Student: What is the target, and where does the binder sit?

Tutor: It is an aminoacyl-tRNA hydrolase, or one domain of it. The site spans helices, loops and a strand, with acidic and hydrophobic patches. All structures and binding effects here are computed, not measured in a laboratory.

Student: Here is the target: MKTRMYCVVNQYIAGIHAGIQSAHAMTEVFLDYPQRRNKASNLLWDWADSDKTMIVLNGGYQSNLQDLCSKLSILSGTYPWAFFCEEHDALNGAMTAVAVVLPEYMYNPQYMEVTDLVYRPGQLVGPQIANQYRDELGNVIHNYTQTEKDLITMIKSFRLKGE

And the starting 81-residue minibinder: MPRKVWRFTLSDKEAAESFLKRHSNFFAKQLSPGDRVVLNYVDDDGRPMRLVVELVRSGPLEFRVVSEEEITEEEFEEDEE

Predicted starting complex, target first:
Amino acid sequence: MKTRMYCVVNQYIAGIHAGIQSAHAMTEVFLDYPQRRNKASNLLWDWADSDKTMIVLNGGYQSNLQDLCSKLSILSGTYPWAFFCEEHDALNGAMTAVAVVLPEYMYNPQYMEVTDLVYRPGQLVGPQIANQYRDELGNVIHNYTQTEKDLITMIKSFRLKGE
Amino acid sequence: MPRKVWRFTLSDKEAAESFLKRHSNFFAKQLSPGDRVVLNYVDDDGRPMRLVVELVRSGPLEFRVVSEEEITEEEFEEDEE
Repeated sequence: MKTRMYCVVNQYIAGIHAGIQSAHAMTEVFLDYPQRRNKASNLLWDWADSDKTMIVLNGGYQSNLQDLCSKLSILSGTYPWAFFCEEHDALNGAMTAVAVVLPEYMYNPQYMEVTDLVYRPGQLVGPQIANQYRDELGNVIHNYTQTEKDLITMIKSFRLKGE
Repeated sequence: MPRKVWRFTLSDKEAAESFLKRHSNFFAKQLSPGDRVVLNYVDDDGRPMRLVVELVRSGPLEFRVVSEEEITEEEFEEDEE
């Protein structure tokens, strides 16, 4: 199964420093999951043994990163994650980066068909993540929780760092 | 104010024990005395464990152990909605 590490960086971190803070957050992930013991640590090491794909996003303000951490902490039994905060006078100890490893169904979700949506007069209904992720044969691969849908929506709201 | 509870899942006991120290600046800013951190991990025998600590003070940062217990796999996973 394809995997990616998403590194969400504080908007005040510019240029090469976004890569440095991403490396700090990745270091924290491996310190939190140093060996295969559970679902989350197995996913991390599957990523490390194979894809190693990293996506660096602009996460906005520290409060946005803290909201991201709140969702990740709920899901941390499944998706390995960590955060990094500076300790010295740089940025007054602010959270600079958050890293998480996600499988494909968490970064390329499927959306509900238009015929499955309910329309009301005067109400706009945007794309809704389908409740189930299915493979090419139609087999159910994953059933989403609401927190998982909220995480996907939040991560997709961030732009690539540098854009 | 309601007591805040932060929850984290880590791979093993060593990671859980080092975690509070590695993030001491974060916890000093985010927690007040009485707030708790829950650290779920899997021990050397493959047992799912829950360590609960409570902040005693933030300068210097000090936690006390409230409990450290084996939990069921269902309890280990229930922190996901």

Is the binder predicted to bind better with F26W?

Tutor: Yes, better. In the binder's first helix, Phe26 packs against target Phe83 and Met95. Trp26 keeps both and reaches Cys85, so its larger ring probably covers this hydrophobic patch more fully. This becomes the working design.

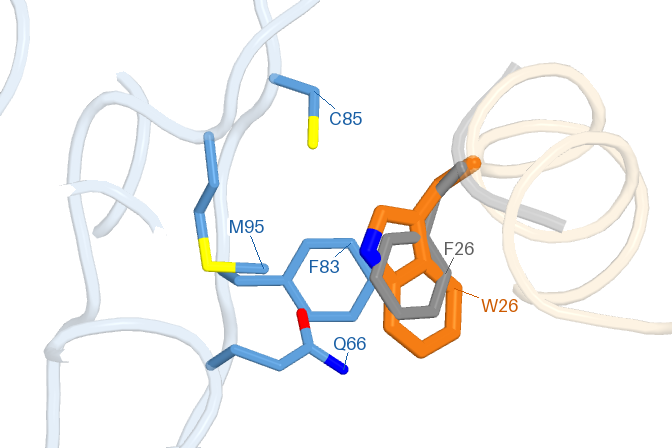
F26W beside target Phe83, Cys85 and Met95, with the old side chain gray, the new one orange and target residues blue. Each close-up shows one of several predicted models, with close polar atoms joined by dashes; the description keeps to bonds found in a majority of the models.

Student: Does L10V help or hurt?

Tutor: Neither, in the prediction, so Leu10 stays. On the binder's first strand, it rests against target Asp32 and makes a backbone hydrogen bond to Asn38. The shorter valine only grazes Asp32, and the pose shifts. Binder Thr9 loses hydrogen bonds while contacts form elsewhere, perhaps compensating.

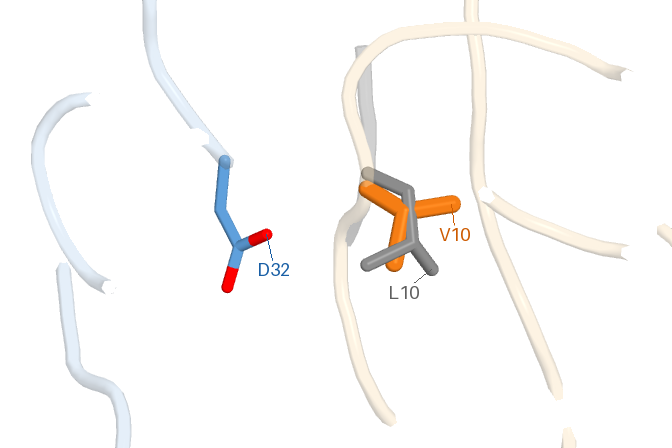
L10V near target Asp32, with the old binder overlaid on the new pose.

Student: What do you predict for target engagement with H23K and N40R?

Tutor: Probably stronger engagement. Binder His23, in the first helix, packs against target Glu28 and Phe83. Lys23 still touches Phe83, hydrogen-bonds to its backbone and forms a salt bridge with Glu28. On the second strand, Arg40 hydrogen-bonds to target Ser76, where Asn40 has no lasting contact. Either edit could explain the gain, and both join the working design.

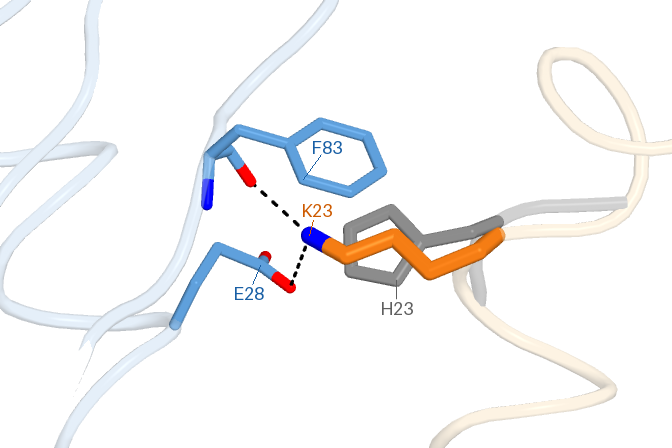
H23K with target Glu28 and Phe83.

Student: F19E, V42A and F76Q: keep or toss?

Tutor: Toss; predicted binding worsens greatly. Binder Phe19 only brushes target Asp32, but Glu19 puts negative charge near both it and Glu28, a likely repulsion. In the second helix, Gln76 gives up Phe76's packing against target Asn38. Ala42 retains valine's contacts with target Arg37. The edits' shares cannot be separated.

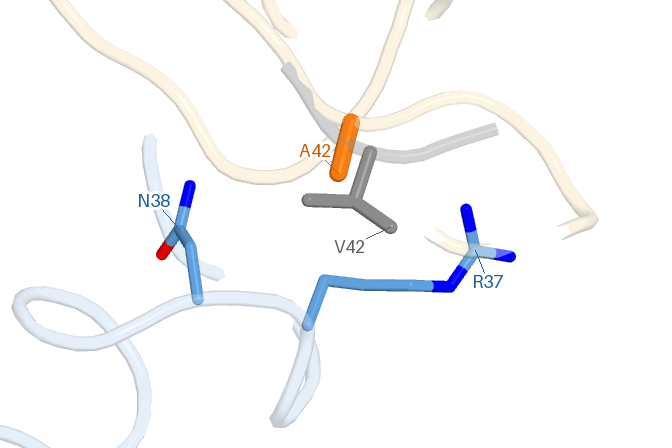
V42A beside target Arg37 and Asn38.

Student: Is binding better with L10A, R22M and R40E?

Tutor: No, it is predicted to be far worse, and no reliable pose emerges. Binder Arg22 forms salt bridges with target Glu28 and Asp32, which neutral methionine cannot do. Ala10 offers less packing surface, and Glu40 reverses the charge of Ser76's partner. Any could contribute.

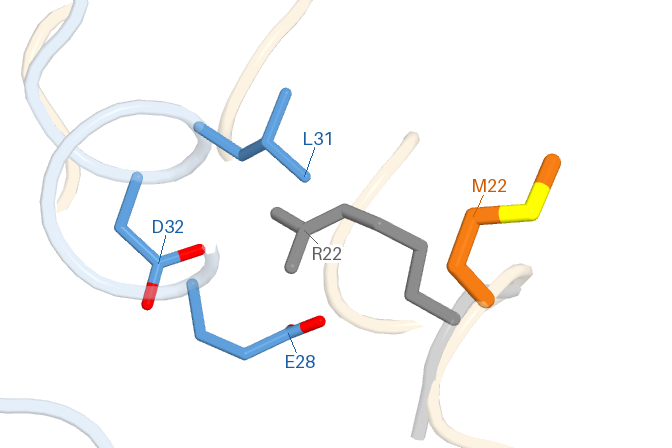
R22M near target Glu28, Leu31 and Asp32, with the variant overlaid on the earlier pose.

Student: Do K23R, D44Y and E77W help or hurt?

Tutor: They hurt predicted binding badly, leaving the pose uncertain. Tyrosine cannot reproduce binder Asp44's salt bridge from its loop to target Arg37. Arg23 retains the charge but changes shape, and Trp77 adds bulk where Glu77 skims target Lys39. No single cause is established.

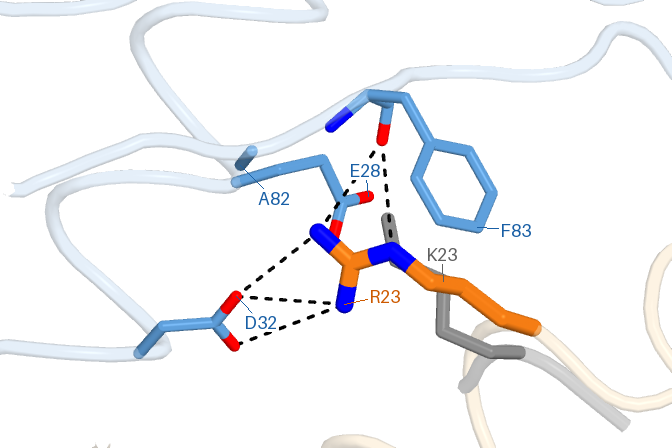
K23R among target Glu28, Asp32, Ala82 and Phe83.

Student: Predict engagement with F19W, K23R and E77L.

Tutor: Probably much weaker. Yet binder Arg23 preserves lysine's contacts, Trp19 still just grazes target Asp32, and Leu77 packs against target Lys39. Binder Trp26 loses target Met95, but the contacts hardly explain so large a drop.

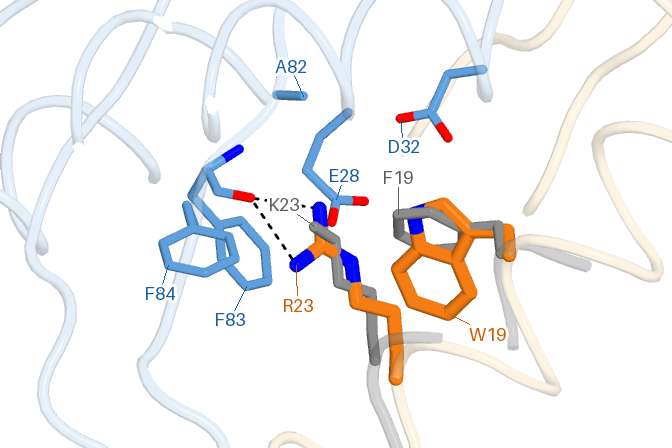
K23R and F19W near target Glu28, Asp32 and Phe83.

Student: Keep or toss L10A with S11L?

Tutor: Toss; computed binding falls sharply, with no dependable pose. In the working design, binder Ser11 pairs its backbone with target Asp32 and nestles against the loop from Tyr33 to Arg37. Leucine may crowd that spot, though trimming Leu10 could also matter.

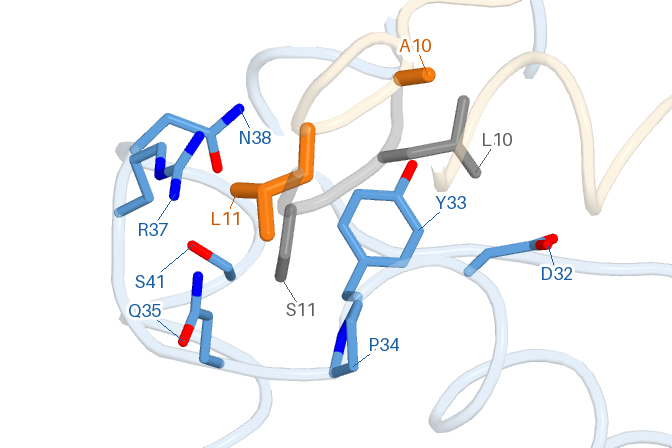
S11L and L10A beside target Asp32, Tyr33, Pro34 and Gln35.

Student: Does the binder bind better with T9N, V42I and D79P?

Tutor: No, far worse in the prediction. Binder Asn9 hydrogen-bonds to target Tyr33 and Ser76, as threonine does. Ile42 adds packing on target Asn38, and Pro79, like Asp79, touches target Ile74. Binder Ser11 loses part of its hold on the target loop, a possible cause, but the explanation is incomplete.

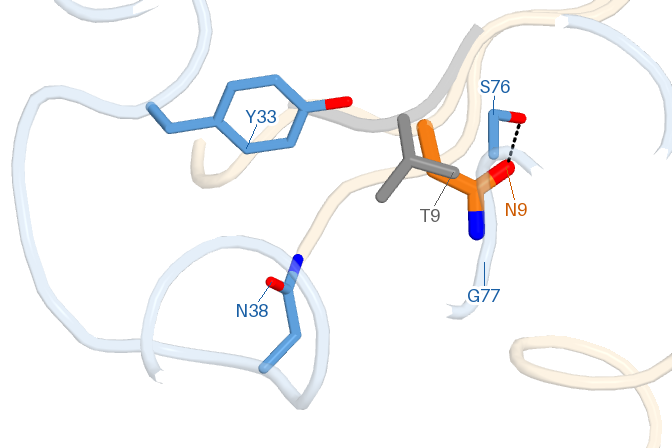
T9N with target Tyr33, Asn38, Ser76 and Gly77.

Student: Do D43N and D79P help or hurt?

Tutor: They hurt, by the prediction. Binder Asn43 keeps the backbone bond to target Arg37, while Pro79 now only skims target Ile74. Binder Ser11 again loses contacts with target Pro34 and Gln35. Proline may constrain the binder's tail unfavorably, but its effect is not isolated.

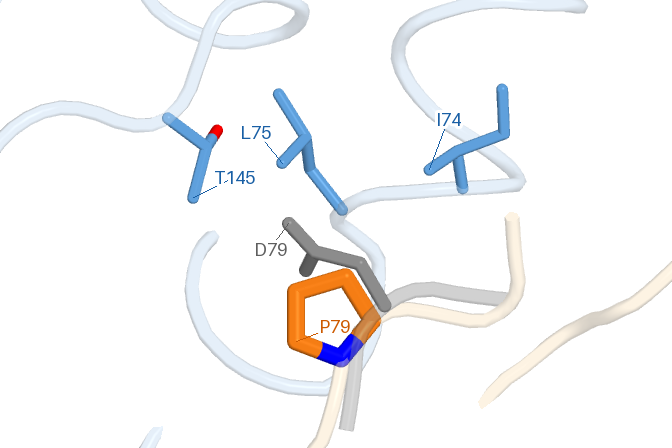
D79P near target Ile74, Leu75 and Thr145.

Student: What should K23N and W26V do to engagement?

Tutor: Probably weaken it greatly. Binder Asn23 touches target Phe83 but lacks lysine's hydrogen bond and its salt bridge to Glu28. Val26 no longer reaches target Met95, and binder Trp6 loses its packing around target Ser70. Both charge and reach seem to matter.

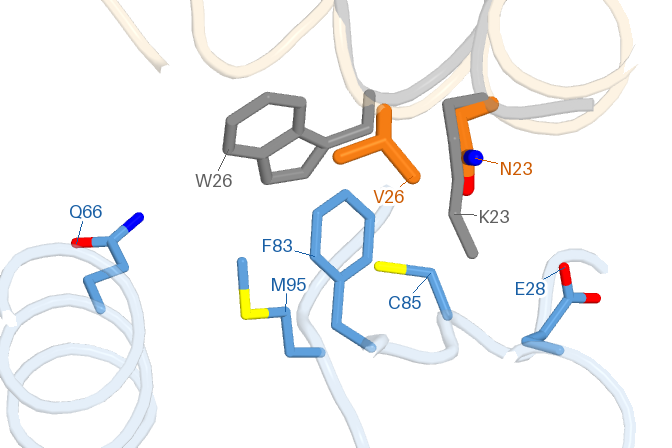
W26V and K23N near target Glu28, Phe83, Cys85 and Met95.

Student: F19I, K29R and E80P: keep or toss?

Tutor: Either; predicted binding is about the same, so the working design stands. Binder Lys29, in the first helix, hydrogen-bonds to target Asn92's backbone, and Arg29 also reaches Gly93. Pro80 packs more closely on target Ile74, while Ile19 remains marginal. Added contacts need not bring a net gain.

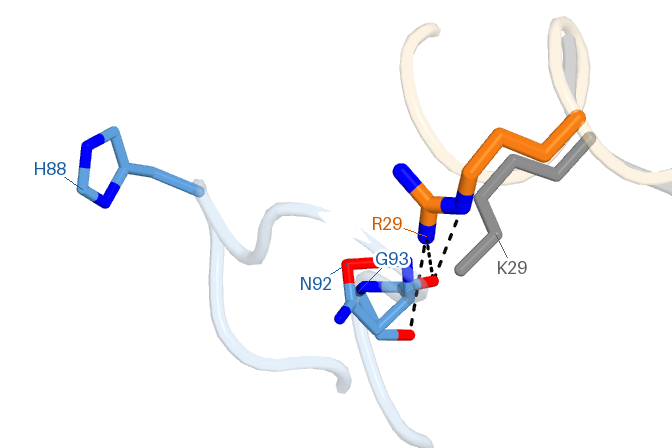
K29R beside target His88, Asn92 and Gly93.

Student: Is binding better with L10K and D43R?

Tutor: No, it is modelled as about the same, and neither is carried forward. Binder Lys10 keeps leucine's contacts and adds a salt bridge to target Asp32, perhaps offset by the cost of shedding water. Arg43 holds target Arg37 through the backbone, as aspartate does.

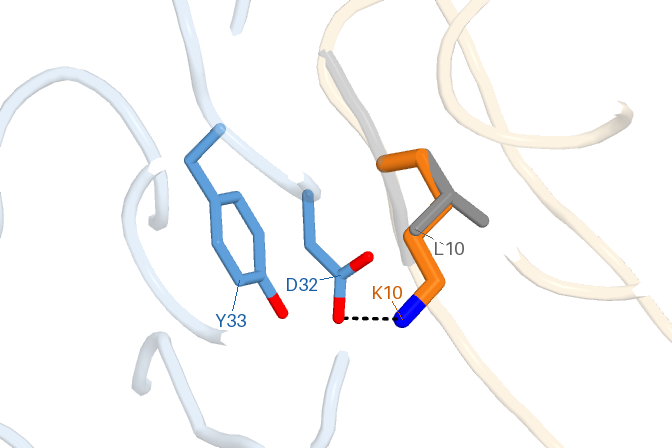
L10K near target Asp32 and Tyr33.

Student: Do R7Y, N25E and K29R help or hurt?

Tutor: They help predicted binding, and all enter the working design. Binder Tyr7 keeps arginine's backbone bond to target Ser73. Glu25, like Asn25, merely brushes the target loop at Glu87. Arg29 again adds Gly93, and binder Glu80 pairs backbones with target Ile74. Since K29R also appears in a neutral trial, it cannot simply take the credit.

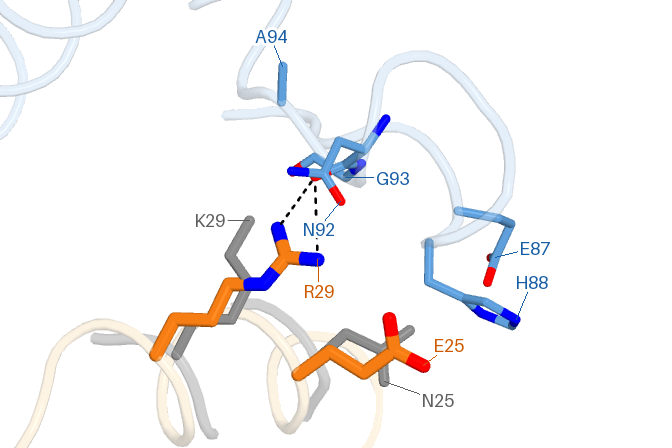
K29R and N25E near target Glu87, His88, Asn92 and Gly93.

Student: Predict engagement with L31M and E77D.

Tutor: Probably weaker, so both are dropped. Binder position 31, in a loop, has no lasting target contact with either residue. Glu77 now packs against target Lys39, which the shorter Asp77 scarcely reaches. That may explain the loss, though Met31 could act indirectly.

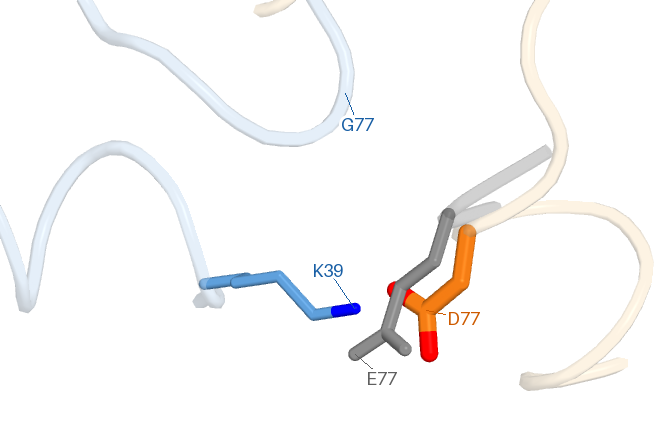
E77D beside target Lys39 and Gly77.

Student: Which design is best overall?

Tutor: The one carrying R7Y, H23K, N25E, F26W, K29R and N40R. It is predicted to bind far better than the start, with a confidently modelled interface.

Its sequence is: MPRKVWYFTLSDKEAAESFLKRKSEWFARQLSPGDRVVLRYVDDDGRPMRLVVELVRSGPLEFRVVSEEEITEEEFEEDEE

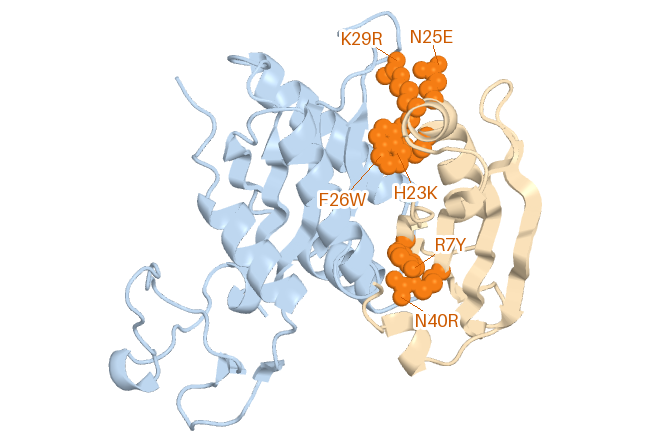
The final complex, with the target pale blue, the binder pale orange and changed side chains as orange spheres.

Student: So what does this target want from a binder?

Tutor: The predictions favor a large aromatic at binder position 26 over target Phe83, Cys85 and Met95, with Phe8 also against Phe83. They favor positive Arg22 and Lys23 facing target Glu28 and Asp32, and negative Asp44 facing target Arg37. Small, polar Thr9 and Ser11 hydrogen-bond to the target's loops, supported by Arg40 at target Ser76 and Arg29 at target Asn92 and Gly93. Binder position 10 tolerates some variety.

They argue against negative charge at binder position 19, losing the salt bridges, shrinking position 26 or enlarging position 11. Ala10, Arg23 and Pro79 also deserve caution. All these warnings come from combined edits, so individual blame remains uncertain.